# Designing a minibinder against translation initiation factor eIF4E

The target is translation initiation factor eIF4, subunit E, type 1, from Rhodymeniophycidae.

Target sequence: MTENTSASKSGEQKTHPLQFKWTLWHDIVNRSSYGANLREVASFDTVEDFWAVFNNLMEPSRLPRNNTYNLFKYGIEPKWEDKQNTNGGEWRLPLPNSYKDQLDKYWLNTLLTVLGEGFGPEESDDISGIVLNIKSGKDRLAIWTKSALSADLQMRIGQRWKKTVSITHEIEYISFKDAMGGARRGSSRYRIE

Starting binder sequence: MVIDFEEGETADEFFERYKDYDPQYLALIALVIARRMQKSGDPEVSEVGEELVERYLELLEEE

In silico complex, binder last:
Amino acid sequence: MTENTSASKSGEQKTHPLQFKWTLWHDIVNRSSYGANLREVASFDTVEDFWAVFNNLMEPSRLPRNNTYNLFKYGIEPKWEDKQNTNGGEWRLPLPNSYKDQLDKYWLNTLLTVLGEGFGPEESDDISGIVLNIKSGKDRLAIWTKSALSADLQMRIGQRWKKTVSITHEIEYISFKDAMGGARRGSSRYRIE
Amino acid sequence: MVIDFEEGETADEFFERYKDYDPQYLALIALVIARRMQKSGDPEVSEVGEELVERYLELLEEE
Repeated sequence: MTENTSASKSGEQKTHPLQFKWTLWHDIVNRSSYGANLREVASFDTVEDFWAVFNNLMEPSRLPRNNTYNLFKYGIEPKWEDKQNTNGGEWRLPLPNSYKDQLDKYWLNTLLTVLGEGFGPEESDDISGIVLNIKSGKDRLAIWTKSALSADLQMRIGQRWKKTVSITHEIEYISFKDAMGGARRGSSRYRIE
Repeated sequence: MVIDFEEGETADEFFERYKDYDPQYLALIALVIARRMQKSGDPEVSEVGEELVERYLELLEEE
């Protein structure tokens, strides 16, 4: 045999590892019963496995009302009560239902940027996850972060989110503790027009 | 099939070499590669990684 074993050695890396493992959850808010409809769809830690999952998801524009996708770092539940979220908050993009095509684009481009740590290493370490809510009136896309009171860090995340994804709508940052404390409705800690 | 950055390649050369791929599919791979380069500890490699991130941002804006 003239062929050596170099092919078996040199061709074994076939995936592109992500920096973190992530879990995708799907939730359907049920108005008639409080069933835990929150379901873990999949976990993944490679680009290839992400696409395998994403290619089988219904686009946000086709999701029925009350559906939610949550993509969170492995081990963080998509709930503000999780200890890694309690001191955090969210950058929130409300989007009128007439903008469904933009929502699909914003959803995917936000996922790509977050999964690839495109905001930067310090920013990526503070991100807990991404939440998509389909609602009557306005849909919501959000980036959840761990450190609501770190103003410079949150402003960098929000500004880079708008720029990277070409979001033209205003976004606002809501601290989870402020919301739980009964602060005035509509109060945000930060805002980017 | 394995998409990867070749030694000495510029960001523009990388994207030209893979121009027939779906841009969004390529973009996440490029960003992951750029991150690996930025963590290498080599300033020259890290600088190419920064260029890949910048090119990634331009691809998103063109969409």

All structures and binding effects here are model predictions, not experimental findings.

## Round 1: Gln24→Tyr

Q: What is the binder substitution Gln24→Tyr predicted to do to the interaction with the target?

A: It tightens the interaction, and this variant becomes the incumbent, the design to beat. Gln24, on the binder's second helix, rests against the target's Leu108 and Leu112. Tyrosine keeps both and also reaches the target's Trp51. An aromatic ring probably covers this nonpolar patch better than a polar amide does.

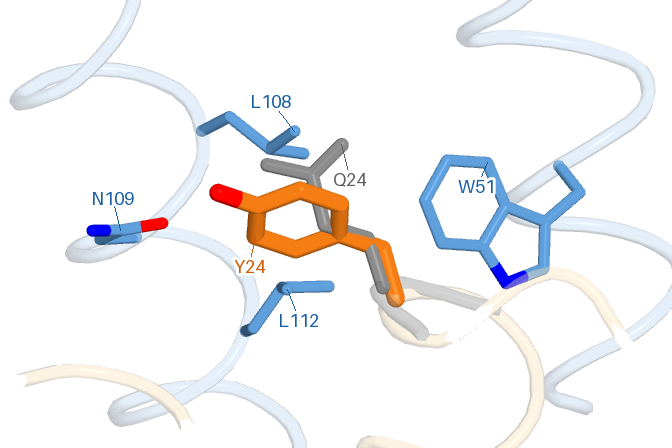
Gln24→Tyr beside the target's Trp51, Leu108 and Leu112, with the old side chain gray, the new one orange and target residues blue. Only one of the repeated predictions is pictured each time, with dashes for its possible hydrogen bonds; the text counts only contacts that most of the models share.

## Round 2: Asp4→Thr and Tyr56→Phe

Q: How do these substitutions alter the modelled interaction?

A: It is diminished, so the incumbent stays. Loop position 4 has no steady target contact with either residue. On the third helix, Tyr56 hydrogen-bonds to the target's Thr113, including its backbone. Phenylalanine lacks the hydroxyl and simply packs against the target's Leu112 and Thr113. The binder's Glu63 also loses a backbone hydrogen bond to the target's Lys105. Lost hydrogen bonds could explain the decline, but neither substitution is tested alone.

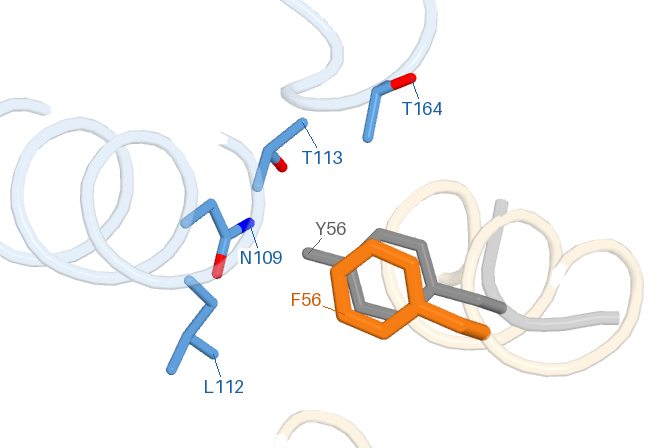
Tyr56→Phe near the target's Asn109, Leu112, Thr113 and Thr164.

## Round 3: Glu6→Arg

Q: Is Glu6→Arg predicted to be good or bad for binding?

A: Neither, and the incumbent stays. Neither side chain at this loop position touches the target steadily, which probably explains why reversing the charge matters so little. The binder's Val2 picks up a contact with the target's Gln13, to no evident benefit.

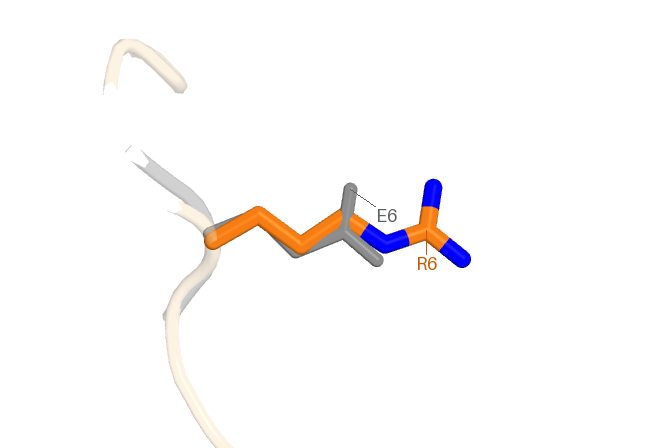
Glu6→Arg, with no target residue close enough to be drawn.

## Round 4: Tyr56→Phe and Leu57→Phe

Q: What is the computed verdict on this pair: tighter, looser or the same binding?

A: Tighter, and both substitutions enter the incumbent. Position 56 again trades hydrogen bonds for packing on the target's Leu112 and Thr113. Next door, Leu57 touches the target's Thr164, whereas Phe57 lies against Thr113, Gly118 and Arg160. The binder's Arg35 also gains a hydrogen bond to the backbone of the target's Gly118.

Because Phe56 also appears in the unsuccessful pair of round 2, the broad ring at 57 is a plausible source of the gain, though it is never tested alone.

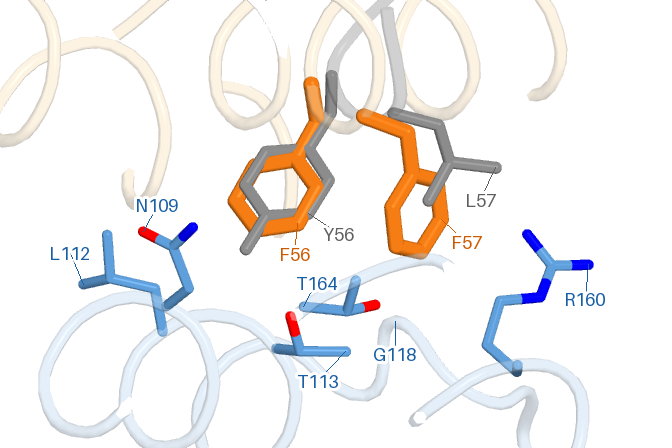
Tyr56→Phe and Leu57→Phe beside the target's Leu112, Thr113, Gly118, Arg160 and Thr164.

## Round 5: Tyr25→Met and Glu61→Tyr

Q: What do these substitutions do to the predicted interaction?

A: They loosen it greatly and are discarded. On the second helix, Tyr25 packs against the target's Trp51; methionine keeps that contact and adds Glu48. On the third, Glu61 only grazes the target's Lys105 and Ser166, while tyrosine settles on Ser166. The binder's Phe57 shifts from the target's Arg160 toward Thr164, and its Asp22 meets Trp51. Disturbing Phe57 may cost something, but the contacts do not explain so large a drop.

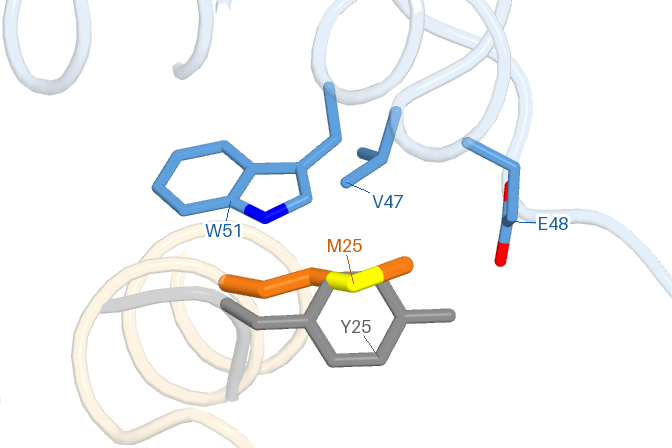
Tyr25→Met near the target's Val47, Glu48 and Trp51.

## Round 6: Glu6→Arg

Q: How does Glu6→Arg alter the modelled interaction now that Phe56 and Phe57 are in place?

A: It leaves the interaction essentially unaltered and is not kept. As before, neither glutamate nor arginine finds a steady partner on the target, so the charge here appears unimportant in both backgrounds.

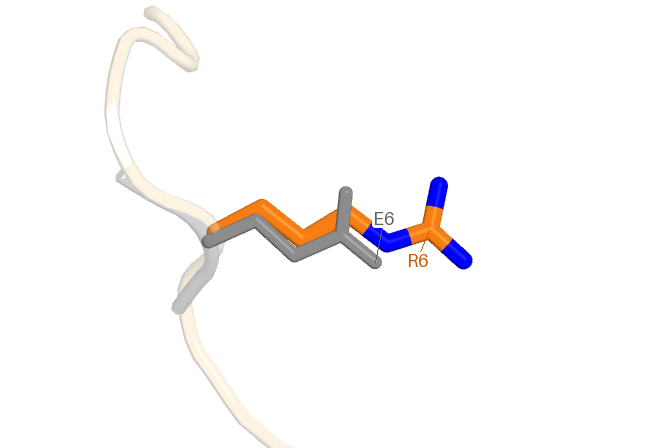
Glu6→Arg, with no target residue near enough to show.

## Round 7: Val2→Gln and Lys39→Arg

Q: Is this pair expected to be good or bad for binding?

A: Neither good nor bad, so the incumbent stands. Val2, in the binder's opening loop, touches the target's Gln13, while glutamine merely brushes Lys14. On the second helix, Lys39 forms a hydrogen bond with the target's Gln19 and a salt bridge with Glu117. Arginine preserves both and adds packing on Gln19, suggesting that either long, positive side chain can serve.

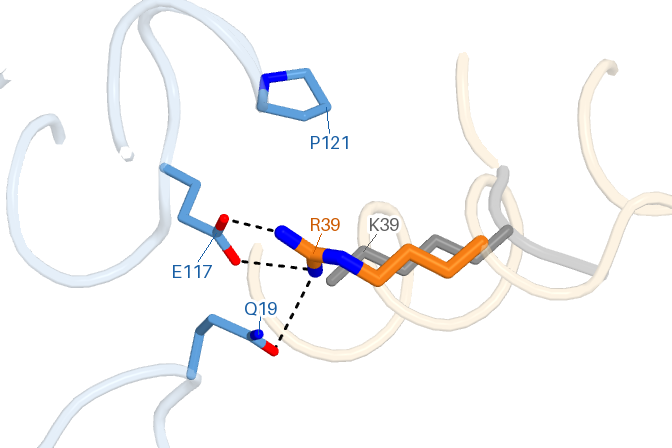
Lys39→Arg beside the target's Gln19, Glu117 and Pro121.

## Round 8: Tyr24→Lys and Arg35→Asn

Q: Do these substitutions give tighter, looser or the same predicted binding?

A: Looser, and neither is kept. Lys24 still touches the target's Trp51 and Leu112 and adds a hydrogen bond to Asn109, but gives up Leu108. Arg35, on the second helix, packs on the target's Glu117 and hydrogen-bonds to the backbone of Glu117 and Gly118. The shorter asparagine bonds to the Gly116 backbone instead, and the binder's Phe57 loses Gly118. The new hydrogen bonds apparently do not repay the lost ring coverage and loop contacts.

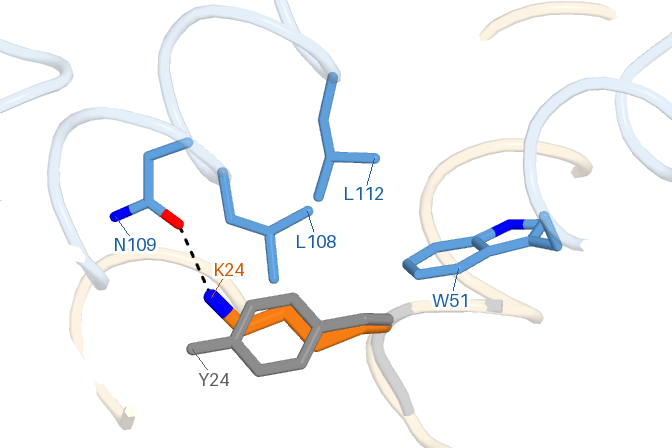
Tyr24→Lys near the target's Trp51, Leu108, Asn109 and Leu112.

## Round 9: Leu28→Ile and Arg35→Tyr

Q: What is this pair predicted to do to the interaction?

A: It loosens the interaction, leaving the incumbent in place. Leu28, on the second helix, sits among the target's hydrophobic Val47, Phe50, Leu112 and Leu115. Isoleucine keeps these and adds Trp51. Tyr35 packs on the target's Gln19, Glu117 and Pro121 and hydrogen-bonds to Asp125, but lacks arginine's backbone bonds.

Nearby, the binder's Lys39 loses its hydrogen bond and salt bridge, and its Tyr25 moves from the target's Trp51 to His16 and Val47. The disrupted polar network may outweigh the added packing.

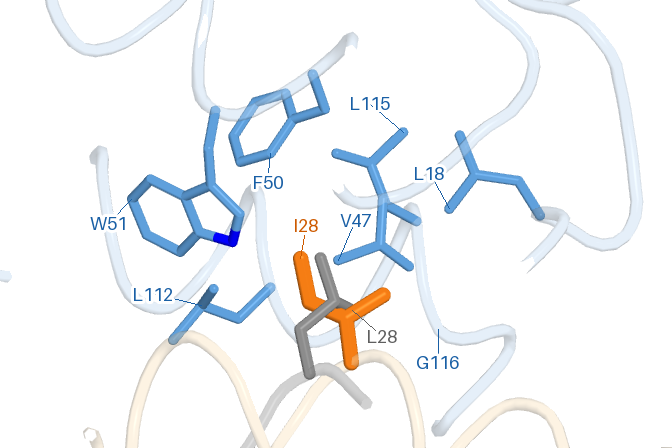
Leu28→Ile among the target's Val47, Phe50, Trp51, Leu112 and Leu115.

## Round 10: Tyr24→Leu and Phe57→Leu

Q: How do these substitutions alter the computed interaction?

A: It is diminished, and both rings stay in the incumbent. Leu24 retains the target's Leu112 but not Trp51 or Leu108. Leu57 retains the target's Gly118 but not Thr113 or Arg160. The binder's Phe56 loses its packing too, and its Leu60 slides from the target's Asn109 to Thr164. Hydrophobicity alone seems insufficient: leucine lacks the reach of these rings.

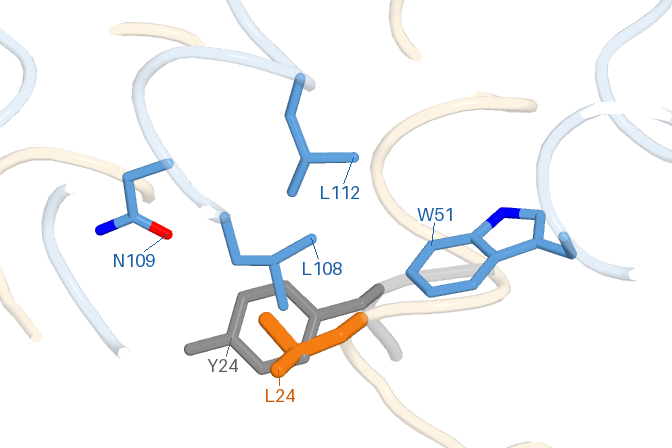
Tyr24→Leu near the target's Trp51, Leu108, Asn109 and Leu112.

## Round 11: Leu28→Ala and Leu31→Met

Q: Is this pair good or bad for predicted binding?

A: Very bad, and it is dropped. In the incumbent, Leu28 occupies the target's hydrophobic pocket, and Leu31, a helical turn along, lies against the target's Gly116 and Gly118. The variant cannot be placed reliably, so its contacts are unknown. Alanine would probably leave the pocket largely empty, although methionine may contribute to the loss.

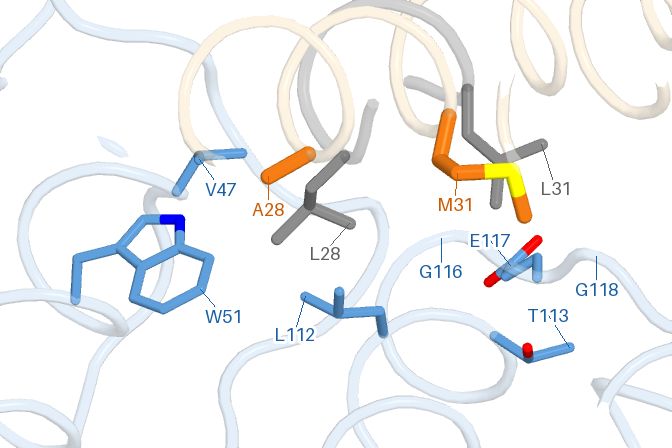
Leu28→Ala and Leu31→Met with the target's Val47, Trp51, Leu112, Gly116 and Gly118.

## Round 12: Leu28→Trp and Glu63→Asp

Q: What is the modelled verdict here: tighter, looser or the same binding?

A: Much looser, so the incumbent remains. Again the binding arrangement is too uncertain to read. Glu63, at the binder's tail, hardly reaches the target's Lys105, so shortening it seems the less likely cause. Tryptophan's double ring may be too bulky for the pocket that holds Leu28.

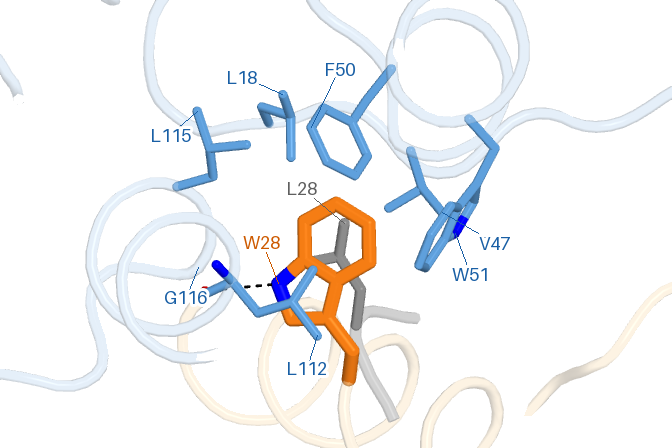
Leu28→Trp with the target's Val47, Phe50, Trp51, Leu112 and Leu115.

## Round 13: Ile29→Val and Arg35→Ala

Q: What do these substitutions do to the predicted interaction?

A: They loosen it and are set aside. On the second helix, Val29 keeps isoleucine's contacts with the target's His16 and Val47. Ala35 still touches the target's Glu117 but cannot make arginine's hydrogen bonds to the loop backbone. The binder's Tyr24, Tyr25 and Leu31 lose the target's Leu112, Trp51 and Gly118, respectively, though Tyr25 and Lys39 find new partners. Every replacement of Arg35 accompanies a decline, suggesting that it anchors the helix, but each comes with another substitution.

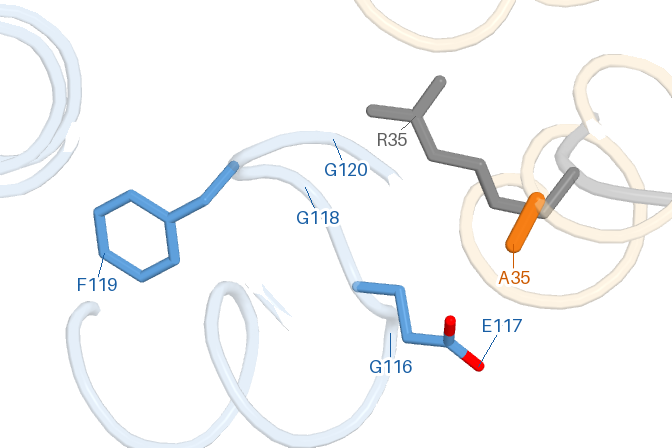
Arg35→Ala beside the target's loop from Gly116 to Gly120.

## Round 14: Arg36→Gln and Phe57→Ile

Q: How does this pair alter the modelled interaction?

A: It is sharply diminished, and the incumbent holds. Position 36, on the second helix, has no steady target contact before or after. Ile57 keeps the target's Arg160 but loses Thr113 and Gly118. New contacts from the binder's Tyr25 and Glu61, to the target's Val47 and Lys163 respectively, do not compensate. This fits a preference for a ring at 57, although an indirect effect of Gln36 remains possible.

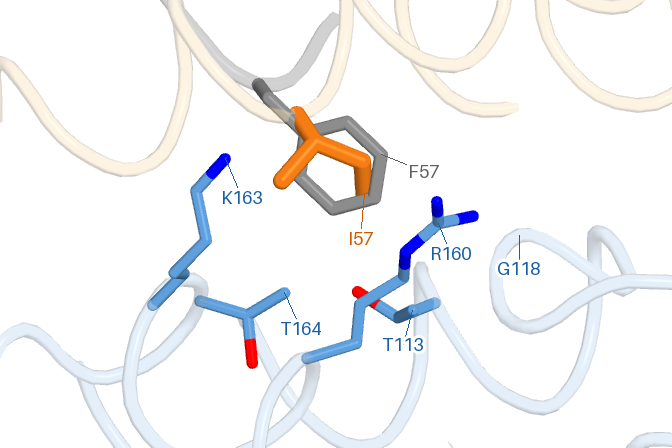
Phe57→Ile near the target's Thr113, Gly118 and Arg160.

## Round 15: Leu28→Arg and Leu60→Gln

Q: Are these substitutions predicted to be good or bad for binding?

A: Very bad; neither is carried forward. No dependable model of the complex emerges. Arginine at 28 would put a charge into the target's hydrophobic pocket, which is usually costly. Glutamine also replaces the third-helix leucine that packs on the target's Asn109, and the two effects cannot be separated.

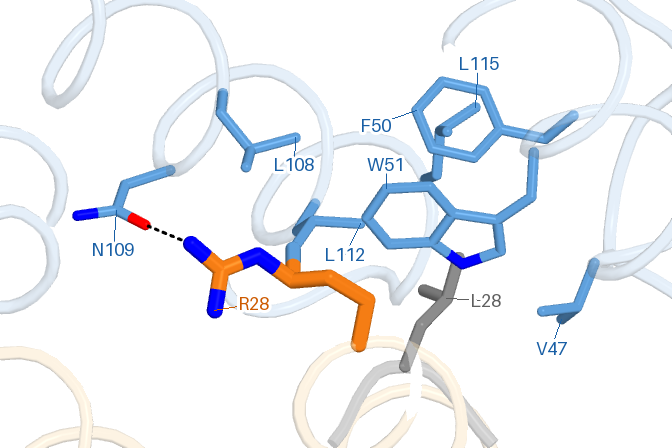
Leu28→Arg with the target's Val47, Phe50, Trp51, Leu112 and Leu115.

## Round 16: Ile29→Arg and Leu31→Phe

Q: Is computed binding with this pair tighter, looser or the same?

A: Far looser, so the incumbent is retained. The variant's position on the target is uncertain. Arginine would bring a long, charged side chain to where Ile29 meets the target's His16 and Val47. Phenylalanine might crowd the target's Gly116 and Gly118, where Leu31 lies close to the backbone. Either could be responsible.

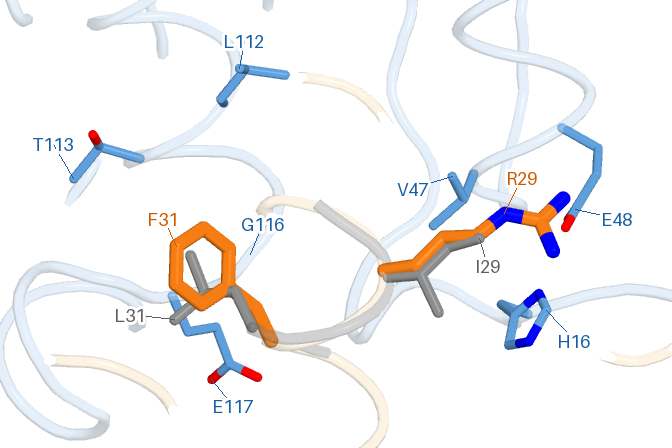
Leu31→Phe and Ile29→Arg, laid onto the earlier design's pose, near the target's His16, Val47, Gly116 and Glu117.

## Round 17: Tyr25→Val and Leu28→Phe

Q: What is this pair predicted to do to the interaction?

A: It tightens the interaction, and both substitutions join the incumbent. The smaller Val25 still packs on the target's Trp51. Phe28 keeps the target's Val47, Phe50, Leu112 and Leu115 and adds Trp51, while the binder's Ile33 gains the target's His16.

Ile28 also reaches Trp51 in round 9 without an overall gain, so that contact is no guarantee. A single flat ring may fill the pocket especially well, perhaps with valine making room, but the credit belongs to the pair.

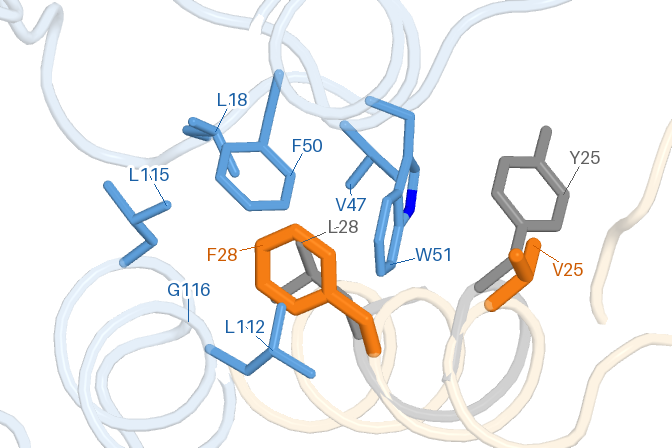
Leu28→Phe and Tyr25→Val beside the target's Val47, Phe50, Trp51, Leu112 and Leu115.

## The final design

The round 17 incumbent is the best design overall, predicted to bind far better than the start, with a confidently modelled interface. It carries Gln24→Tyr, Tyr25→Val, Leu28→Phe, Tyr56→Phe and Leu57→Phe.

Final binder sequence: MVIDFEEGETADEFFERYKDYDPYVLAFIALVIARRMQKSGDPEVSEVGEELVERFFELLEEE

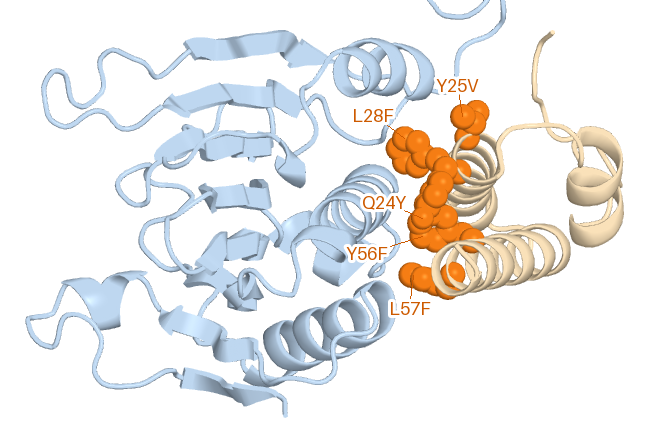
The final complex, with the target pale blue, the binder pale orange and side chains that differ from the start shown as orange spheres.

## What this target wants from a binder

The predictions favor a hydrophobic center with well-sized aromatic rings. Binder Phe28 fills the pocket formed by the target's Val47, Phe50, Trp51, Leu112 and Leu115. Beside it, the binder's Tyr24, the only substitution that helps when tested alone, ends up on the target's Leu108, and Val25 on Trp51. On the third helix, the favored Phe56 and Phe57 together cover the target's Leu112, Thr113, Gly118 and Arg160.

Around these, the models favor aliphatic binder residues: Ile29, Val32 and Ile33 along the target's His16 and Val47, Leu31 against its Gly116 and Gly118, and Leu60 on its Asn109. At the polar edge, they favor binder Arg35 bonding to the backbone of the target's Glu117 and Gly118, and lysine or arginine at 39 for the target's Gln19 and Glu117.

The predictions disfavor tiny, oversized or charged residues at binder position 28, losing the rings at 24 or 57, and replacing Arg35, although these warnings all rest on paired substitutions. Reversing the charge at position 6, away from the interface, offers no predicted benefit.